Reshaping a minibinder against the thioesterase THEM4

The starting design is an 89-residue minibinder with a short strand and four helices, sitting against the acyl-coenzyme A thioesterase THEM4.

Target sequence: MAGPEDVLNGGIIATIIDCHSICTAIADAYRRENREINTKPFIWYVTASLKIDYLRPTPIAELVTLRSRIKEVKGKKTIVLCSLYSGDEERVKAEVVAVRVPVDMWYKG

Starting design: DDEDYEQELKLNKDLIDVIIRLIGAEGFEEAVKEFKEDMKEQSDKRHRIIVYLLFVPLMKKLMEKNPKEFSKEKFEKVLEELKKIAFKD

This is the structural model for those sequences.
């Protein structure tokens, strides 16, 4: 349930940013290996840290846009910068550290 | 300085409402059904793939939070269905 003014809860925002940033790191890794997304051997990342600055409330009456980019890749560690917009205003900005892990960790539980 | 990989994800209100219900695990089967319908209506294949990729880590988080309600088998079934929709030409 959204808040009284139909704004996104901070926990929801963090989850969306986290997930989008991880998929960005995954897609980038496939791109760097010149492979199509979701082909074997699978590439997977986990979140090592998530730093979020909540600048303003995020109304959902307008289109919510996440824009991410790769800041740095060093070994298995990828730093992703993510900004979340509502309309044309930046509402939240984040820095996400993603770490590449063996795929069997993901599928074998 | 770096023009490396960028990714953009656009979420309208309907898709956000579905994502909120999925995160809260409230009405999961109904939320997945609505999500599939929203994705089928999106003609842009790149957008469907990006939205699909968003759901992969989201489903994993749901399994970790609710391991008794969300089996690995249920997770894999939903993702396979979503993959078919996302990668359809």
């Amino acid at each position: 349930m959204a808040g009284p003014e139909d704004v996104l809860n901070g926990g929801i925002i963090a989850t969306i940013i986290d997930c989008h940033s991880i998929c960005t790191a995954i897609a980038d890794a496939y791109r760097r290996e010149n492979r199509e997304i979701n082909t074997k051997p699978f590439i997977w990342y986990v979140t090592a840290s998530l730093k979020i600055d909540y600048l303003r409330p995020t109304p959902i009456a307008e289109l919510v846009t996440l824009r991410s980019r790769i800041k740095e890749v060093k070994g298995k560690k990828t730093i992703v910068l993510c900004s979340l917009y509502s309309g044309d205003e930046e509402r939240v900005k984040a820095e996400v550290v993603a770490v590449r892990v063996p795929v069997d960790m993901w599928y074998k539980g | 300085d770096d023009e490396d990989y960028e990714q953009e994800l656009k979420l309208n209100k309907d898709l956000i409402d579905v994502i909120i219900r999925l995160i809260g695990a409230e009405g999961f089967e109904e939320a997945v059904k609505e999500f599939k319908e929203d994705m089928k209506e999106q003609s842009d294949k790149r957008h469907r793939i990006i939205v699909y990729l968003l759901f992969v880590p989201l489903m994993k988080k749901l399994m970790e939070k609710n391991p008794k309600e969300f089996s690995k088998e249920k997770f894999e079934k939903v993702l396979e269905e979503l993959k078919k929709i996302a990668f359809k030409d």

The binder's strand lies alongside a target strand, with Q7, L9 and L11 making backbone hydrogen bonds to the target's S68, L66 and V64. The binder's first and third helices lean on a target helix that includes I12, I16, C19 and C23, while its third and fourth reach the target's W44, W106 and Y107. Salt bridges join binder E8 to target R67 and binder K61 to target D18.

Every structure and outcome here is a computer prediction, and none has been tested in the lab. Each candidate is built on, and compared with, the template, meaning the best design so far. Replacements are always in the binder.

Candidate 1. Relative to the template, E to Q at position 41 is predicted to bind about the same. Neither side chain, on the second helix, has a lasting contact with the target, which likely explains why removing the charge matters little. The template stays.

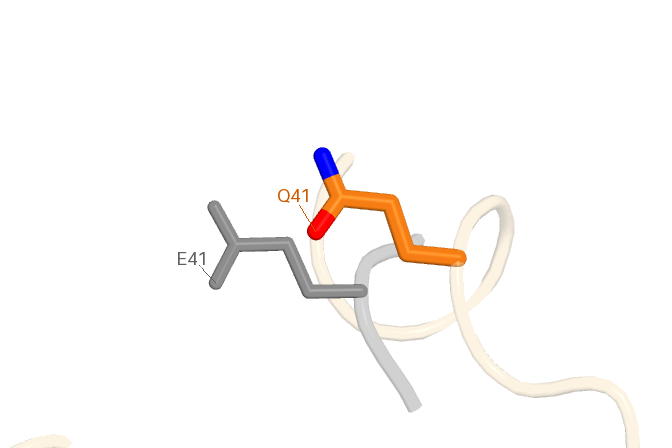
E to Q at position 41, with the old side chain in gray and the new in orange; target residues, blue in these close-ups, are too distant to appear. These views use one predicted model apiece and draw its polar contacts as dashes; a bond that most other predictions lack is treated as absent in the text.

Candidate 2. Next come E to K at position 6 and E to S at position 76. The predicted verdict is an equivalent binder. On the strand, K6 rests against the target's R69 as E6 does, so that contact seems not to need a negative charge. On the fourth helix, S76 gives up only a glancing touch on the target's Y107. Neither replacement is kept.

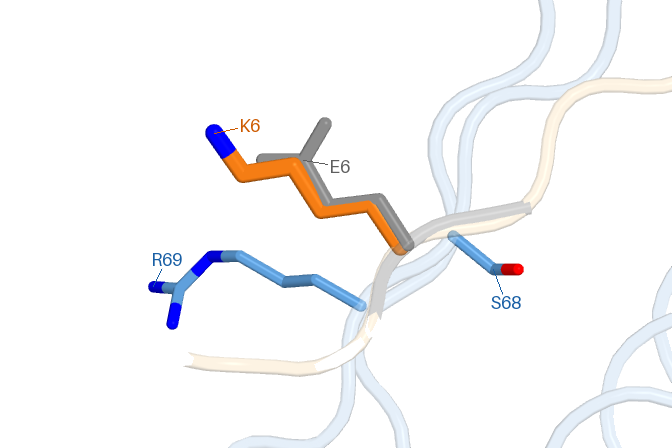
E to K at position 6, with the target's S68 and R69.

Candidate 3. D to Y at position 4 with L to V at position 11 brings a large predicted loss in affinity. Binder Y4, in the opening loop, only grazes the target's I70, as D4 does. V11 keeps the strand's backbone bond to target V64 but no longer reaches target I16. Binder K61 also loses target C19, though scattered contacts form elsewhere. The shorter valine may leave a hydrophobic gap, but the tyrosine could share the blame. The template stands.

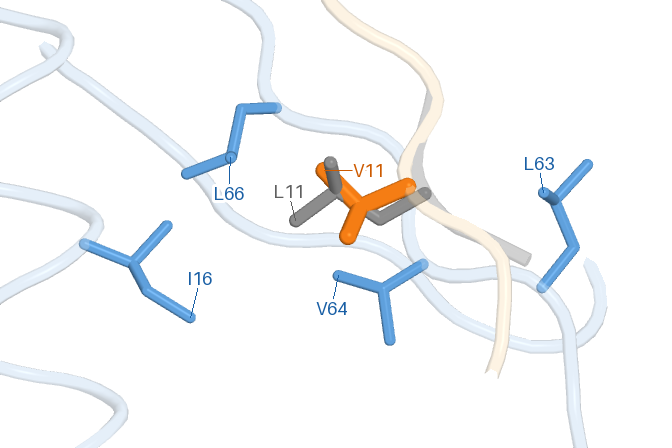
L to V at position 11, with the target's I16, L63, V64 and L66.

Candidate 4. D to E at position 4 and E to Y at position 8 leave the binder much weaker in the prediction. It cannot be placed reliably on the target, so there are no new contacts to read. In the template, E8 lies across the target's T65 and R67, and tyrosine cannot reproduce its salt bridge to the arginine. That is a plausible cause, though position 4 changes too. Both replacements are dropped.

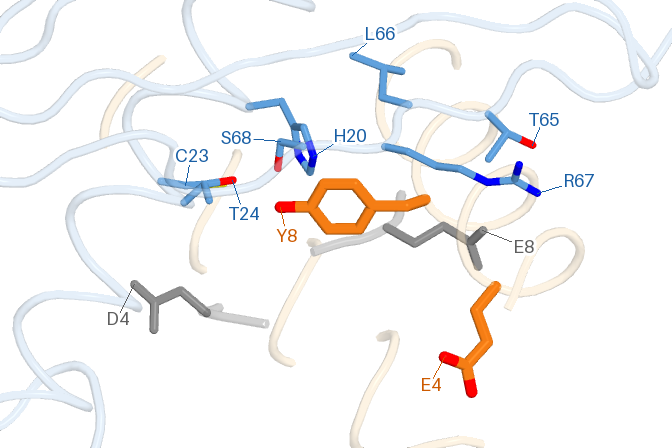
E to Y at position 8 and D to E at position 4, laid onto the template's pose, with target residues including T65, R67 and S68.

Candidate 5. Compared with the template, I to K at position 20 plus E to R at position 76 is expected to bind about as well. Binder K20, on the first helix, still meets the target's I12, perhaps through the hydrocarbon part of its side chain. R76 brushes target W106 instead of Y107. Binder K60 gains a salt bridge to target D104 and binder K83 reaches target N38, without a clear benefit. The template is unchanged.

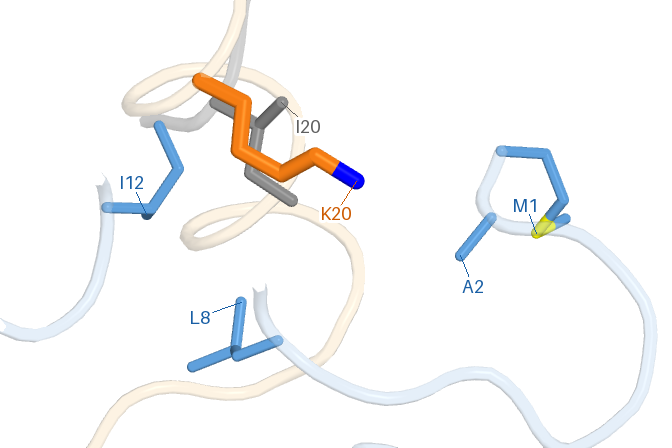
I to K at position 20, with the target's M1, A2, L8 and I12.

Candidate 6. For E to K at position 3, the prediction is an equivalent binder. This loop residue goes from no regular contact to a faint one with the target's I70, and binder F87 settles against target N38. Position 3 seems too peripheral for its charge to count, and the replacement is not kept.

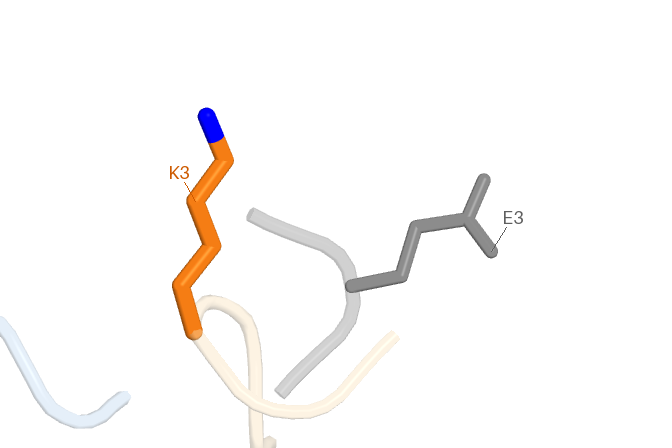
E to K at position 3, with the old binder laid onto the new pose and no target residue near enough to draw.

Candidate 7. D to S at position 2 with I to V at position 23 gives a predicted loss in affinity. Loop residue S2 gains a hydrogen bond involving backbone with the target's R31, and binder I49 reaches target I37. On the first helix, however, I23 touches both I12 and T15 of the target, while V23 keeps only I12. Losing a methyl group's reach may outweigh the gains, though neither replacement is tested alone. The template stays.

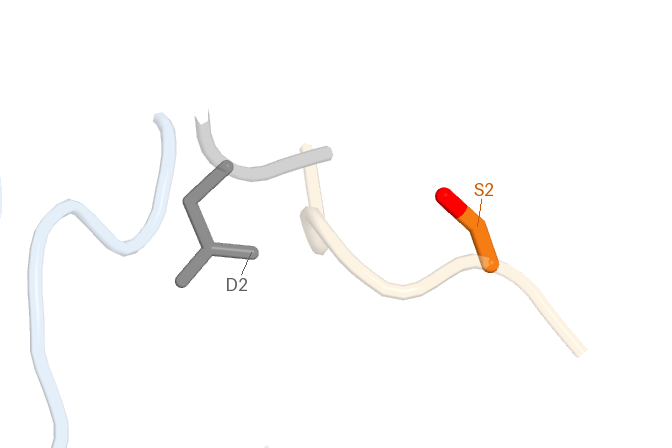
D to S at position 2, with the old binder laid onto the new pose and no target residue in range.

Candidate 8. D to W at position 4 and K to Y at position 83 make for a far weaker predicted binder, with no trustworthy placement on the target. The original residues, in the opening loop and fourth helix, merely skim the target's I70 and N38, so their contacts do not explain the result. Neither aromatic is carried forward.

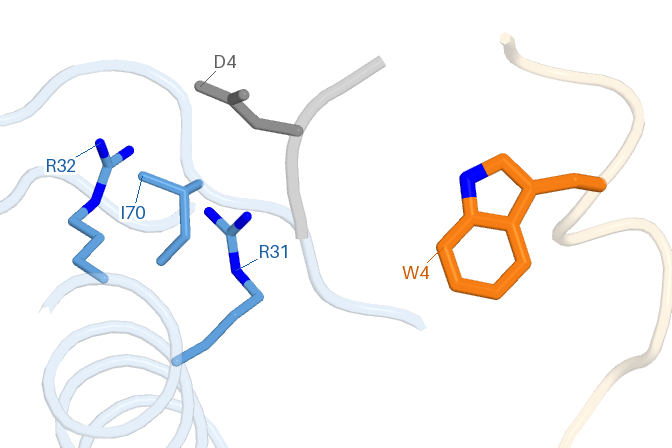
D to W at position 4, laid onto the template's pose, with the target's R31, R32 and I70.

Candidate 9. Against the template, E to D at position 8 with I to T at position 23 is predicted to bind worse. Binder D8 preserves the salt bridge to target R67 but, being shorter, loses target T65. Binder T23, like valine before it, holds target I12 and loses T15. Either shortening could be responsible, and both are discarded.

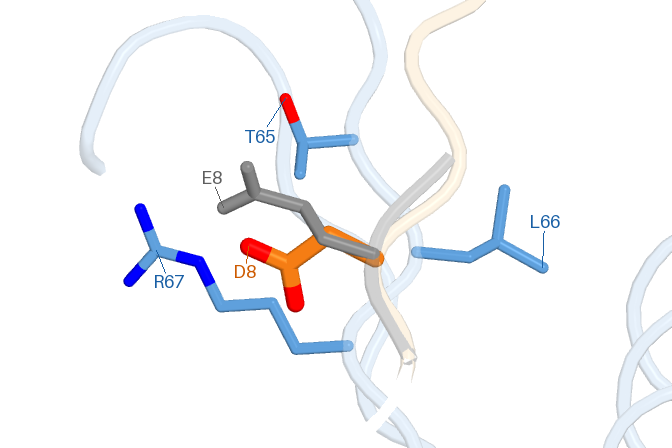
E to D at position 8, with the target's T65, L66 and R67.

Candidate 10. This one pairs E to N at position 6 with E to W at position 8. The computed verdict is a severely impaired binder. No dependable pose emerges. Since position 6 accepts lysine beside target R69 in candidate 2, suspicion falls more on the tryptophan, which removes the acid facing target R67. The template holds.

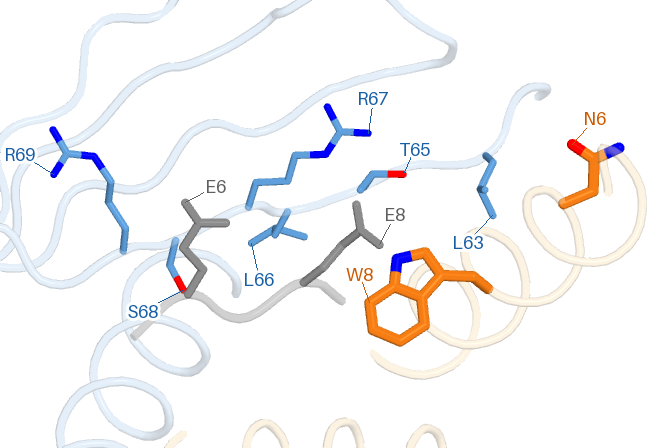
E to W at position 8 and E to N at position 6, laid onto the template's pose, with target residues including T65, R67 and R69.

Candidate 11. E to L at position 8 with K to F at position 13 shows a large drop in predicted affinity. The binder's placement is again uncertain. Phenylalanine replaces a first-helix lysine that touches target I60, and may contribute. Still, tyrosine, tryptophan and leucine at position 8 all accompany the loss of a reliable pose, while aspartate does not, which suggests the negative charge matters. Neither replacement stays.

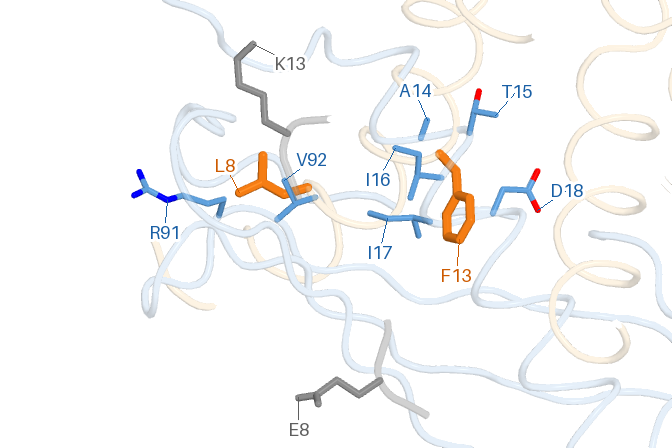
E to L at position 8 and K to F at position 13, laid onto the template's pose, with target residues including T15, I16, D18 and R91.

Candidate 12. Q to L at position 7 and I to L at position 16 leave the binder stronger in the prediction. On the strand, L7 gives up glutamine's hydrogen bond to target T24 but still lies against H20 and T24 and keeps the backbone pairing with S68. On the first helix, L16 retains target I60 and trades V64 for L8. Binder L11 picks up V64, while binder Y5 and K13 slip away from target T24 and I60, respectively. A snugger hydrophobic fit may be the reason, though the credit cannot be divided. This becomes the template.

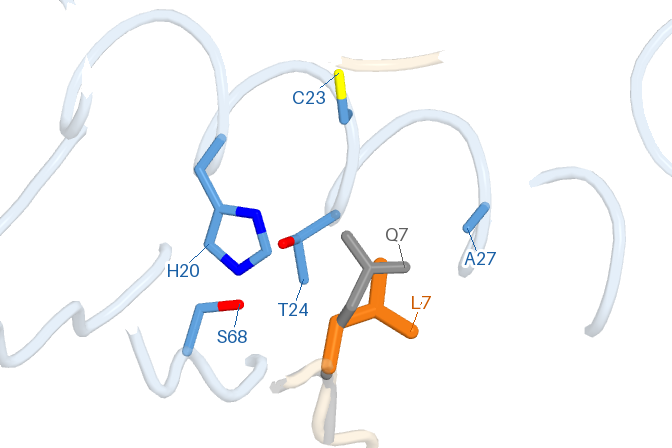
Q to L at position 7, with the target's H20, C23, T24, A27 and S68.

Candidate 13. Relative to the new template, L to F at position 54 is predicted to bind better. This third-helix leucine touches the target's C19 and H20, and phenylalanine keeps both while extending to target I16. Nearby, binder L7 shifts its side chain contact from target H20 to C23, binder P57 loses C23, and binder K61 draws closer to target D18. The replacement comes alone, so the predicted gain is its own, likely because the broad ring covers more of the target helix. F54 joins the template.

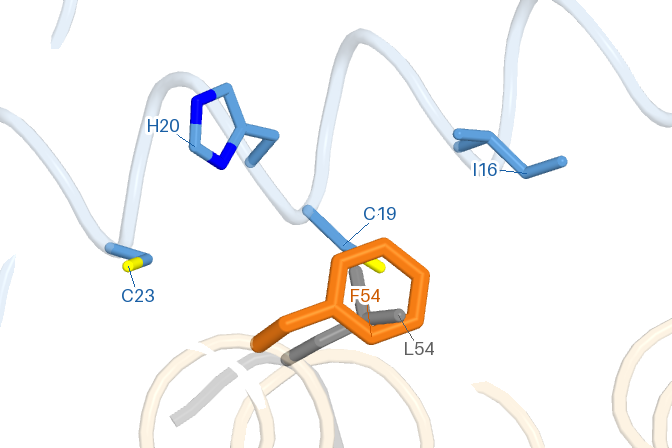
L to F at position 54, with the target's I16, C19, H20 and C23.

Candidate 14. With L to D at position 7 and F to N at position 87, the predicted verdict is an impaired binder. Binder D7 keeps the backbone pairing with target S68 and touches H20, but loses C23 and T24. N87, on the fourth helix, only skims target N38, where phenylalanine makes fuller contact, and binder L9's side chain loses target L66. Both replacements shed hydrophobic surface, and a partly buried charge at position 7 may add to the cost. The template stays.

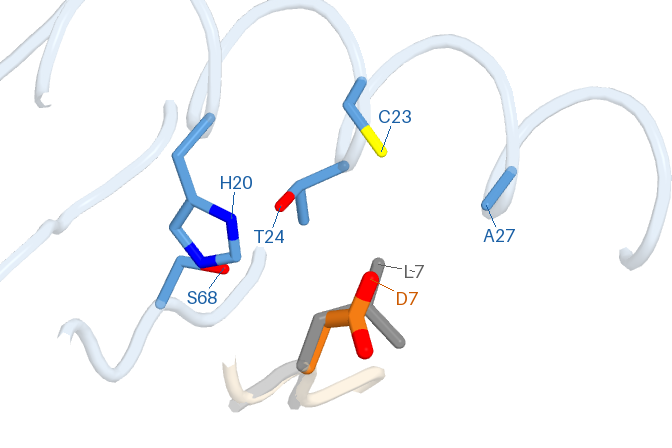
L to D at position 7, with the target's H20, C23, T24, A27 and S68.

Candidate 15. K to P at position 13 with P to V at position 57 yields a predicted gain in affinity. Binder P13 sits near the start of the first helix, where proline is usually comfortable, and meets the target's A61 and E62; the lysine only grazes I60. Binder V57 keeps target C19 and I22 and adds C23 and W44. It also supplies the backbone NH that proline lacks, which may steady the third helix. Binder L53 gains target I26 and F54 gains C23, while a few strand contacts rearrange or lapse. Either replacement could drive the predicted gain, and both enter the template.

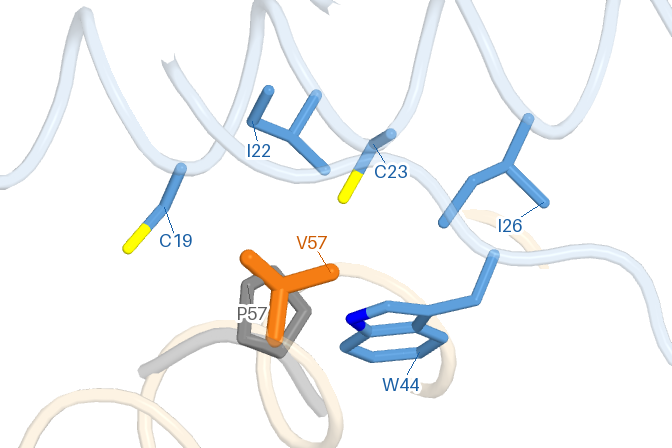
P to V at position 57, with the target's C19, I22, C23, I26 and W44.

Candidate 16. V to A at position 56 and K to T at position 60 leave predicted binding about as good. On the third helix, A56 loses the target's Y107 and keeps only a light touch on W44, while T60 still meets W44 and W106. Binder F54 loses target C23, K83 loses target G109, and D2 gains a hydrogen bond with target R31. The contacts do not show why these losses cost so little. The template is retained.

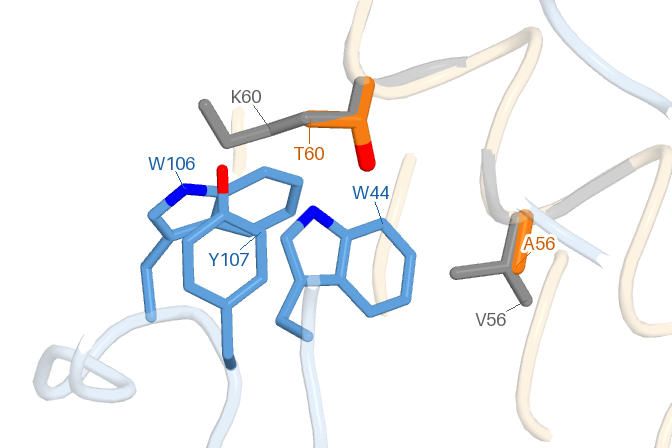
K to T at position 60 and V to A at position 56, with the target's W44, W106 and Y107.

Candidate 17. Next to the template, L to M at position 53 with K to R at position 61 is expected to bind about the same. Binder M53 trades the target's C23 and I26 for I37, which binder I49 lets go, and F54 loses C23. Binder R61 lies less closely against the target helix but keeps lysine's salt bridge to D18 and hydrogen bond to T47. Both third-helix replacements preserve the general chemistry, which may be enough. Neither is adopted.

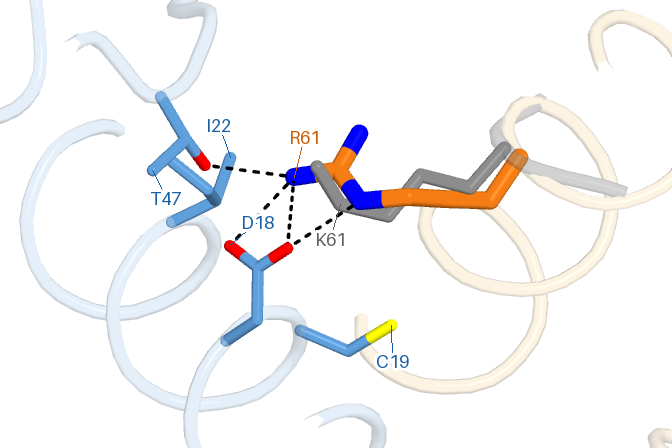
K to R at position 61, with the target's D18, C19, I22 and T47.

Candidate 18. E to K at position 3 returns on the current template, and the predicted verdict is an equivalent binder. The lysine again just brushes target I70, while binder L9 regains target L66 and F54 loses target C23. This loop position still appears indifferent to charge, and the template stays.

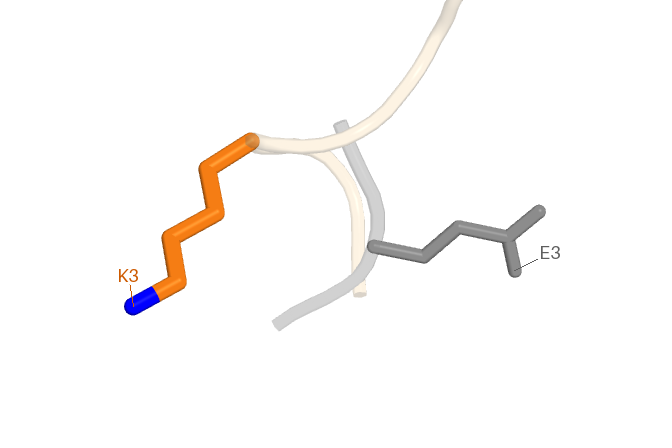
E to K at position 3, with the old binder laid onto the new pose and no target residue close enough to show.

The best design overall is candidate 15, which carries L7, P13, L16, F54 and V57. Its interface is modelled with confidence, and it is predicted to bind far better than the starting design.

Final design: DDEDYELELKLNPDLLDVIIRLIGAEGFEEAVKEFKEDMKEQSDKRHRIIVYLFFVVLMKKLMEKNPKEFSKEKFEKVLEELKKIAFKD

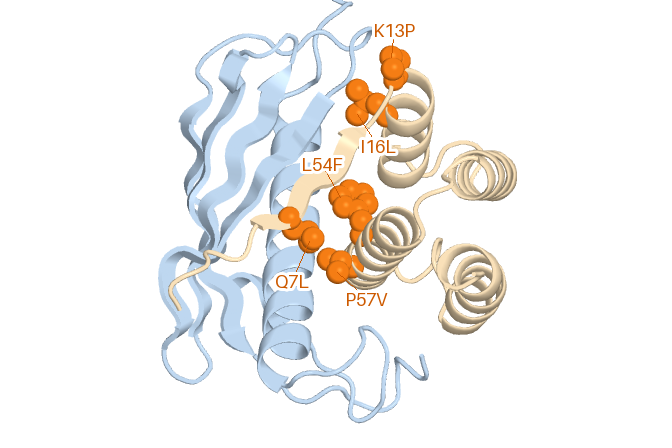
The final complex, with the target in pale blue, the binder in pale orange and the side chains that differ from the start as orange spheres.

For this target, the predictions favor a strand paired through binder positions 7, 9 and 11, with leucine at 7 against target H20 and T24, glutamate at 8 facing target R67, and leucine at 11 reaching target I16. They also favor hydrophobic cover for the target helix. Phenylalanine at 54 is the one predicted gain shown in isolation, supported by valine at 57 and isoleucine at 23. Leucine at 16 and proline at 13 belong to favorable pairs, and lysine or arginine at 61 suits target D18. Binder positions 3, 6, 20, 41, 56, 60 and 76 tolerate the replacements tried.

The predictions argue against removing the acid at 8, putting one at 7, or shortening the side chains at 11 and 23. Replacing D4 also accompanies a large predicted loss each time, for reasons its contacts do not reveal. All of these warnings come from paired replacements, so they are less certain than the preference for a ring at 54.